Interviewer: The target is a DUF192 domain-containing protein from Synechococcus, possibly just one domain of it: MAWLLVSLLTPAAALSQATLPTQTLPVVAQVCGPVLEQRQHRYPASTCVALEVPDTPAEYQIGLMGRSHLPPERGMWFRFDRQNASFWMRNTLIPLDLVFLERRDSRMARVVKVAHGVLPCQSLHCPTYEAGQPVDHVVELAAGEARRRGWKEETVLDFRWLEDSGGENDRSQSTRD

The starting design is a 78-residue minibinder: MTKREKFMAKITKAFNPLAKAVESGESNKEVLKQVRKLKKTREKIWDETDDQEFKAWLLNKVTLLDIWIAVLEFEIAQ

A model of the two together, with the target as the first chain:
Amino acid sequence: MAWLLVSLLTPAAALSQATLPTQTLPVVAQVCGPVLEQRQHRYPASTCVALEVPDTPAEYQIGLMGRSHLPPERGMWFRFDRQNASFWMRNTLIPLDLVFLERRDSRMARVVKVAHGVLPCQSLHCPTYEAGQPVDHVVELAAGEARRRGWKEETVLDFRWLEDSGGENDRSQSTRD
Amino acid sequence: MTKREKFMAKITKAFNPLAKAVESGESNKEVLKQVRKLKKTREKIWDETDDQEFKAWLLNKVTLLDIWIAVLEFEIAQ
Repeated sequence: MAWLLVSLLTPAAALSQATLPTQTLPVVAQVCGPVLEQRQHRYPASTCVALEVPDTPAEYQIGLMGRSHLPPERGMWFRFDRQNASFWMRNTLIPLDLVFLERRDSRMARVVKVAHGVLPCQSLHCPTYEAGQPVDHVVELAAGEARRRGWKEETVLDFRWLEDSGGENDRSQSTRD
Repeated sequence: MTKREKFMAKITKAFNPLAKAVESGESNKEVLKQVRKLKKTREKIWDETDDQEFKAWLLNKVTLLDIWIAVLEFEIAQ
């Protein structure tokens, strides 16, 4: 880590346009909703968003920076201890919806606030966006997607990890000793 | 010297202690101290210059420093 970062930070005698830090993270989760009254964890595919999930401090810091396109069915899910979270659009290239949520249980979360269509910022002095109360989830979507999906204050959404389903990674196989 | 060259000299002066700290295997706390100093120098220059290409370069470099700060703070807290 340190040597790679030192190399990227070395002053140059002539400037070249540096590329923004960027990443593409694996899709390992999904969020669906609004939750139907008869909760059976079955949702039309059109109501679900595939989630990239940051896991390391660097991944959290980079987020969707430098991303020139985000598909309508793709988002990024930030998870953290419940707090007055503050998000910004520094070094983003596309407008986003920021969906602030409070977790209700291991799967369900309630939308607290949506910052719709927030604009990219290429400055050291970018506005910040907050929910106005403590939250523990944020989902970033392509701009307009929260409204199109009916995700608004008090909407309940259902989160799940895609690798918790059965199949070849069945825990009975891995616990066979 | 051009304005850009004067700014780059200030950046180099702030960069060299960070490079030495990393090369010498200094603690995460010492490295973090140097990263923060370099960040502040680049932020001050960003505010002072009206050269838009240079501002974009500075913003990208400050972003790399912020990523490193997040990593160092996490590691120190462990």

Where do they meet?

Designer: The binder's three helices touch the target's leucine-rich N-terminal stretch, a helix spanning P57 to I62, and loops carrying R90, N91 and Q122 to H125. All structures and effects on binding here are computational judgments from a predictive model, not measurements.

Interviewer: What does F to H at position 54 do?

Designer: It is predicted to be helpful. On helix 3, the binder's F54 rests against target L15, whereas the smaller, more polar histidine only grazes it. Binder F15 also loses contact with target V6. These contacts don't explain the gain, but the mutant becomes the working design, the base for further edits and comparisons.

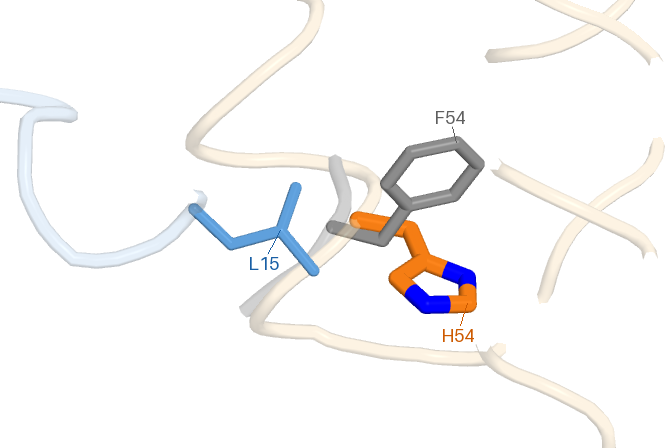
F to H at position 54 beside target L15, with the old side chain gray, the new one orange and the target blue. These views use one predicted model apiece and draw its polar contacts as dashes; only those that persist from model to model count as bonds in the text.

Interviewer: And L to N at position 59?

Designer: That mutant is predicted to bind more weakly, so leucine stays. From helix 3, L59 nestles among target R90, N91, Q122, S123 and L124. Asparagine keeps L124 and hydrogen bonds to R90 and N91, while binder T63 gains a bond to R90. The new bonds apparently cannot replace leucine's broader packing.

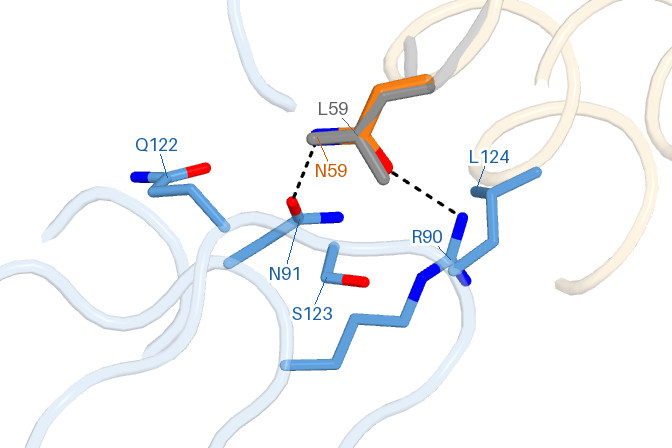
L to N at position 59, with target R90, N91 and Q122 to L124.

Interviewer: How does I to W at position 67 fare?

Designer: It is expected to hurt badly. I67, on helix 3, fits between target P21, A58, Q61 and I62. With tryptophan, the binder cannot be placed reliably. The double ring is probably too bulky for that space, and isoleucine remains.

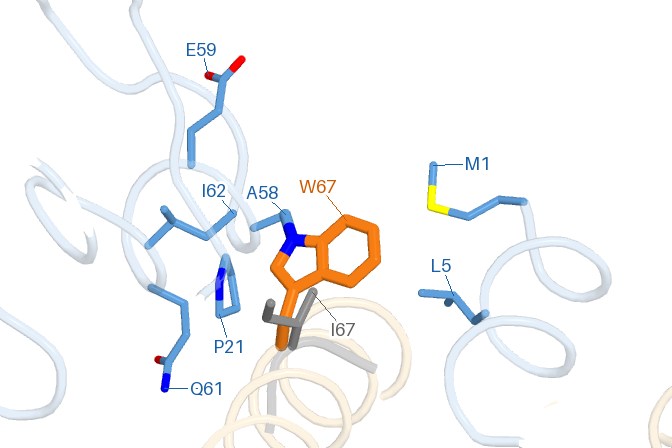
I to W at position 67, with target residues including P21, A58, Q61 and I62.

Interviewer: What about D to L at position 47?

Designer: The calculation strongly disfavors it. D47, on helix 2, hydrogen bonds to target H125, which a leucine side chain cannot do. Losing that bond is a plausible cause, though the mutant gives no dependable complex to inspect. Aspartate stays.

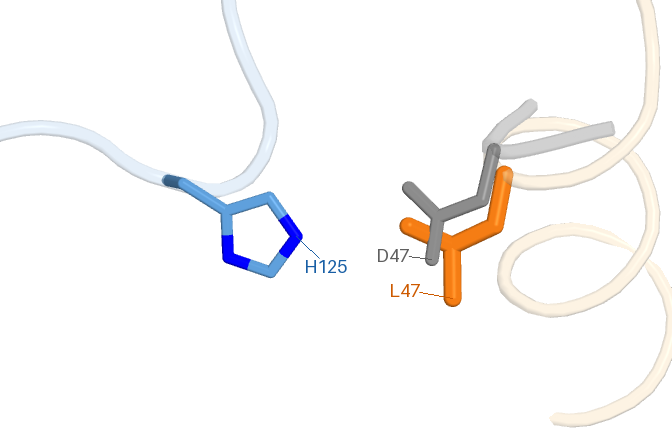
D to L at position 47, with target H125.

Interviewer: What happens with L to S at position 64?

Designer: It is predicted to be very harmful and is dropped. L64, on helix 3, lies against target L8 and L9. Serine leaves the binding arrangement uncertain, perhaps because a short polar side chain cannot cover those greasy leucines.

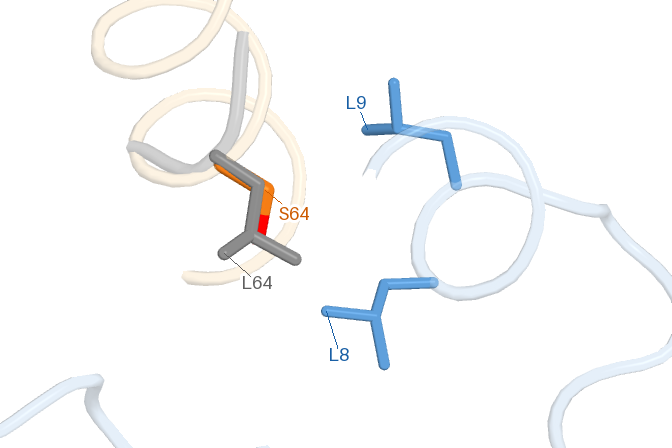
L to S at position 64, with target L8 and L9 and the mutant overlaid on the earlier pose.

Interviewer: And D to I at position 66?

Designer: Much weaker binding is predicted, so aspartate remains. D66, on helix 3, forms a salt bridge with target R90, while isoleucine merely brushes R90 and Q61. Target Q61 also trades its contact with binder I67 for one with A70. The likely cost is leaving the positive arginine without its negative partner.

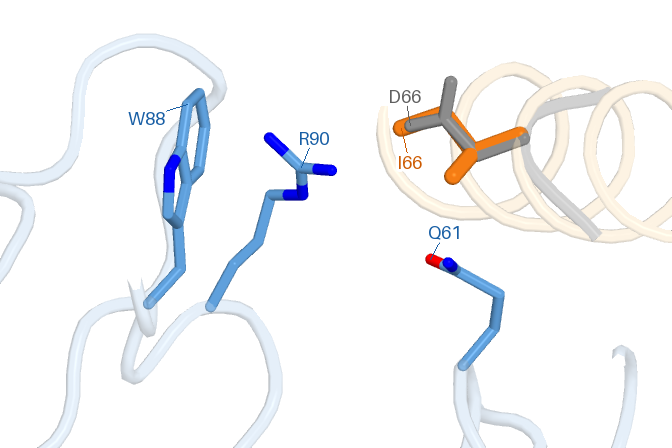
D to I at position 66, with target Q61, W88 and R90.

Interviewer: How about E to I at position 43?

Designer: This edit is predicted to be beneficial and joins H54 in the working design. Both side chains reach from helix 2 to target L124. The partner is unchanged, but a branched hydrocarbon presumably suits that leucine better than a charged glutamate, which is costly to shield from water.

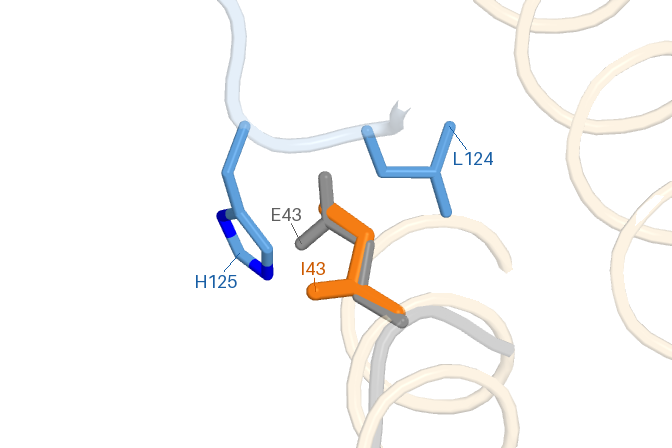
E to I at position 43, with target L124 and H125.

Interviewer: What does L to V at position 58 do?

Designer: It is expected to hurt, so leucine is kept. L58, on helix 3, has no consistent contact with the target, and valine only skims target L124. Contacts explain little here, though valine's lower preference for helices may matter.

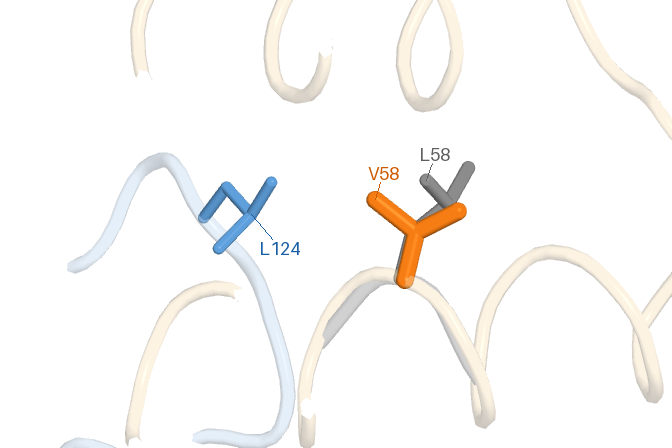
L to V at position 58, with target L124.

Interviewer: And M to Q at position 8?

Designer: That is predicted to be highly deleterious. In the working design, M8 on helix 1 touches target L15, but glutamine finds no lasting partner. Binder R4 also loses target L15, and binder N60 loses its packing against target A18. A polar amide may unsettle this hydrophobic patch, and methionine stays.

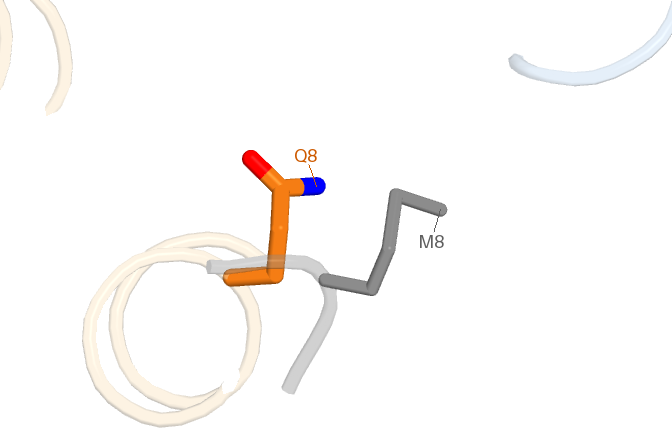
M to Q at position 8, with the old binder overlaid on the new pose and no target residue near enough to draw.

Interviewer: What about L to W at position 58?

Designer: It is strongly disfavored by the calculation. Although L58 has no regular target partner, tryptophan leaves no trustworthy placement for the binder. Since the smaller valine also loses ground, leucine's shape may support the binder's own fold. It stays in place.

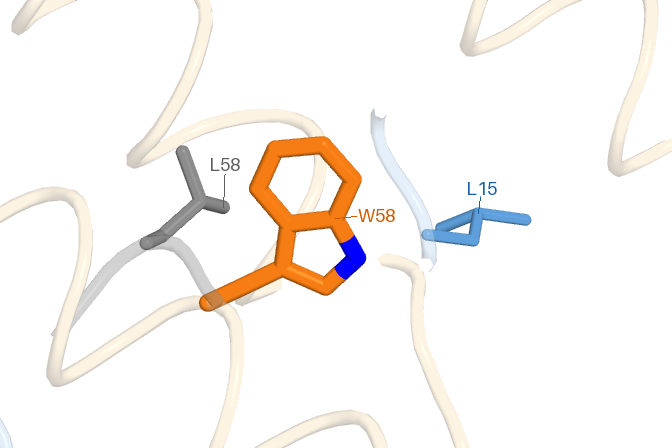
L to W at position 58, with target L15.

Interviewer: How does V to F at position 71 turn out?

Designer: The mutant is predicted to bind far more weakly and is set aside. V71, on helix 3, contacts target M1. Phenylalanine instead makes a glancing contact with target P57, and binder I67 loses target Q61. The ring may be too large to settle where valine does.

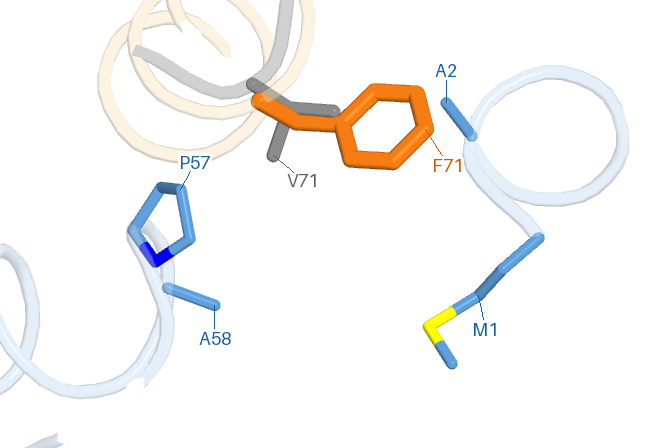
V to F at position 71, with target M1, A2, P57 and A58.

Interviewer: And N to Q at position 60?

Designer: Tighter binding is predicted, and Q60 enters the working design. Both amides, on helix 3, lie against target A18 and T19 and hydrogen bond to the T19 backbone. Glutamine's extra methylene might allow a more comfortable geometry, but the contacts alone don't account for the gain.

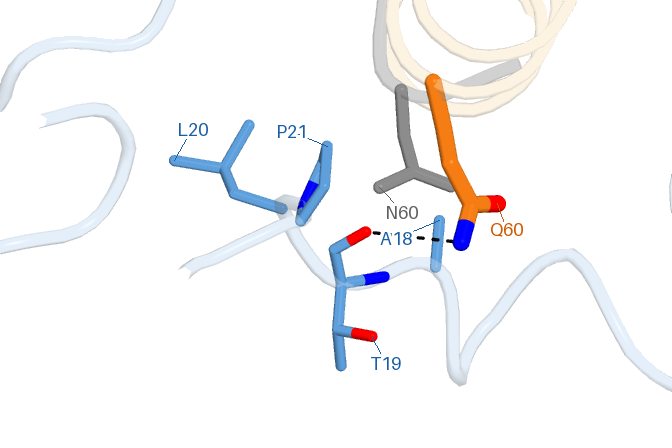
N to Q at position 60, with target A18 to P21.

Interviewer: What comes of W to Y at position 46?

Designer: It is predicted to be harmful. W46, on helix 2, covers target S123, L124 and H125. Tyrosine keeps all three and adds a hydrogen bond to S123, but the binder shifts. Its A70 gains target Q61, while its F7, M8 and F15 lose target L15, P11 and L9, respectively. Tryptophan stays, and its larger ring may help orient the whole binder.

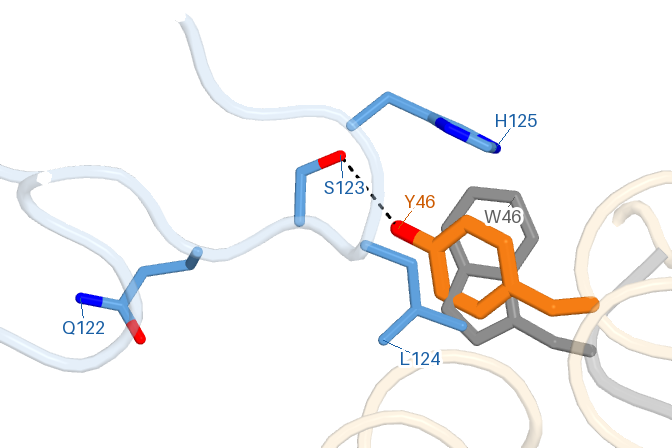
W to Y at position 46, with target Q122 to H125 and the old binder overlaid on the new pose.

Interviewer: How about D to E at position 66?

Designer: That is predicted to be roughly neutral, so the working design keeps aspartate. Glutamate preserves the salt bridge to target R90 while leaning on target W88 instead of Q61. Taken with the isoleucine mutant, this suggests that charge matters more here than length.

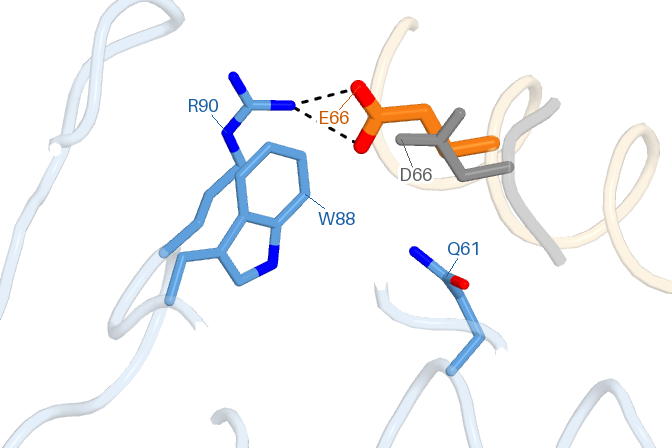
D to E at position 66, with target Q61, W88 and R90.

Interviewer: What does E to H at position 53 do?

Designer: The calculation disfavors it, and glutamate remains. E53, on helix 3, touches target L15 and hydrogen bonds to the backbone of S16. Histidine sustains neither contact, and binder F7 loses L15 too. The ring probably cannot reproduce glutamate's flexible reach to that backbone.

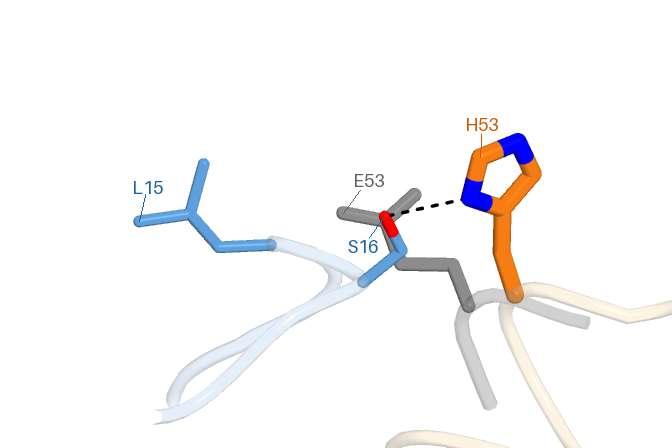
E to H at position 53, with target L15 and S16.

Interviewer: And F to L at position 7?

Designer: It is expected to hurt. F7, on helix 1, sits against target L15, whereas leucine makes no persistent target contact. Leucine is still hydrophobic but seems too short to span the gap, so phenylalanine stays.

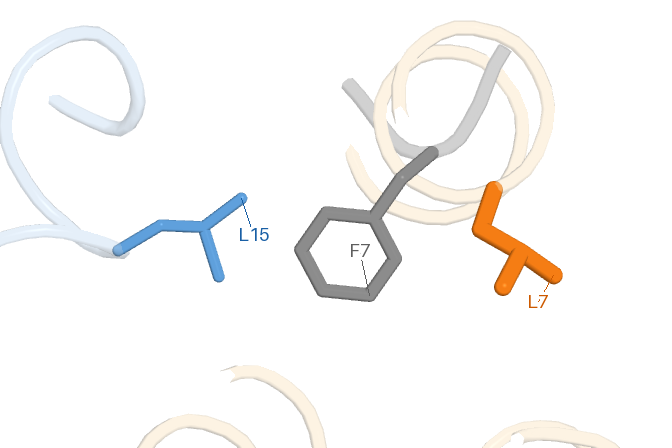
F to L at position 7, with target L15.

Interviewer: Which design comes out best overall?

Designer: The one carrying F to H at position 54, E to I at position 43 and N to Q at position 60. The calculation favors it far above the start and models its interface with confidence. Its sequence is: MTKREKFMAKITKAFNPLAKAVESGESNKEVLKQVRKLKKTRIKIWDETDDQEHKAWLLQKVTLLDIWIAVLEFEIAQ

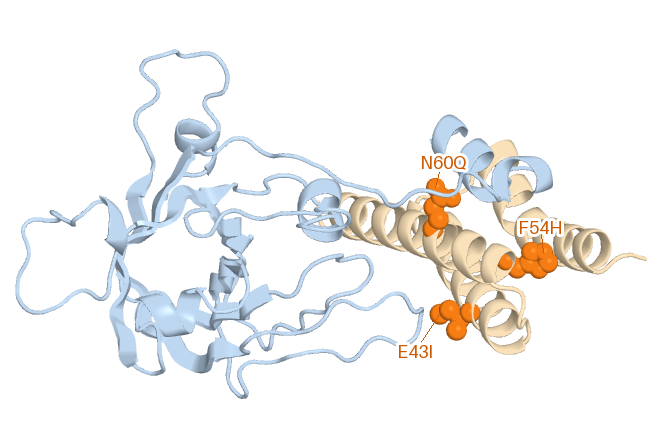
The whole final complex, with the target pale blue, the binder pale orange and side chains that differ from the start as orange spheres.

Interviewer: So what does this target want from a binder?

Designer: Along the target's N-terminal stretch, the predictions favor hydrophobic cover from binder F7, M8 and L64, with E53 and Q60 hydrogen bonding to the target backbone. Binder F15, W57 and W68 also pack there in the model, though no edit tests them.

At the target's loops, they favor nonpolar I43, W46 and L59 around target L124, a hydrogen bond partner such as D47 for target H125, and an acid of either length at position 66 for target R90. Against the target helix around A58, they prefer isoleucine to tryptophan at position 67. Binder H54 and L58 are favored too, for reasons the contacts leave open.

They argue against large rings at positions 58, 67 and 71, polar replacements at 8, 59 and 64, smaller side chains at 7 and 46, and hydrocarbons in place of the acids at 47 and 66. They also disfavor gaining hydrogen bonds at the expense of packing, as happens at positions 46 and 59.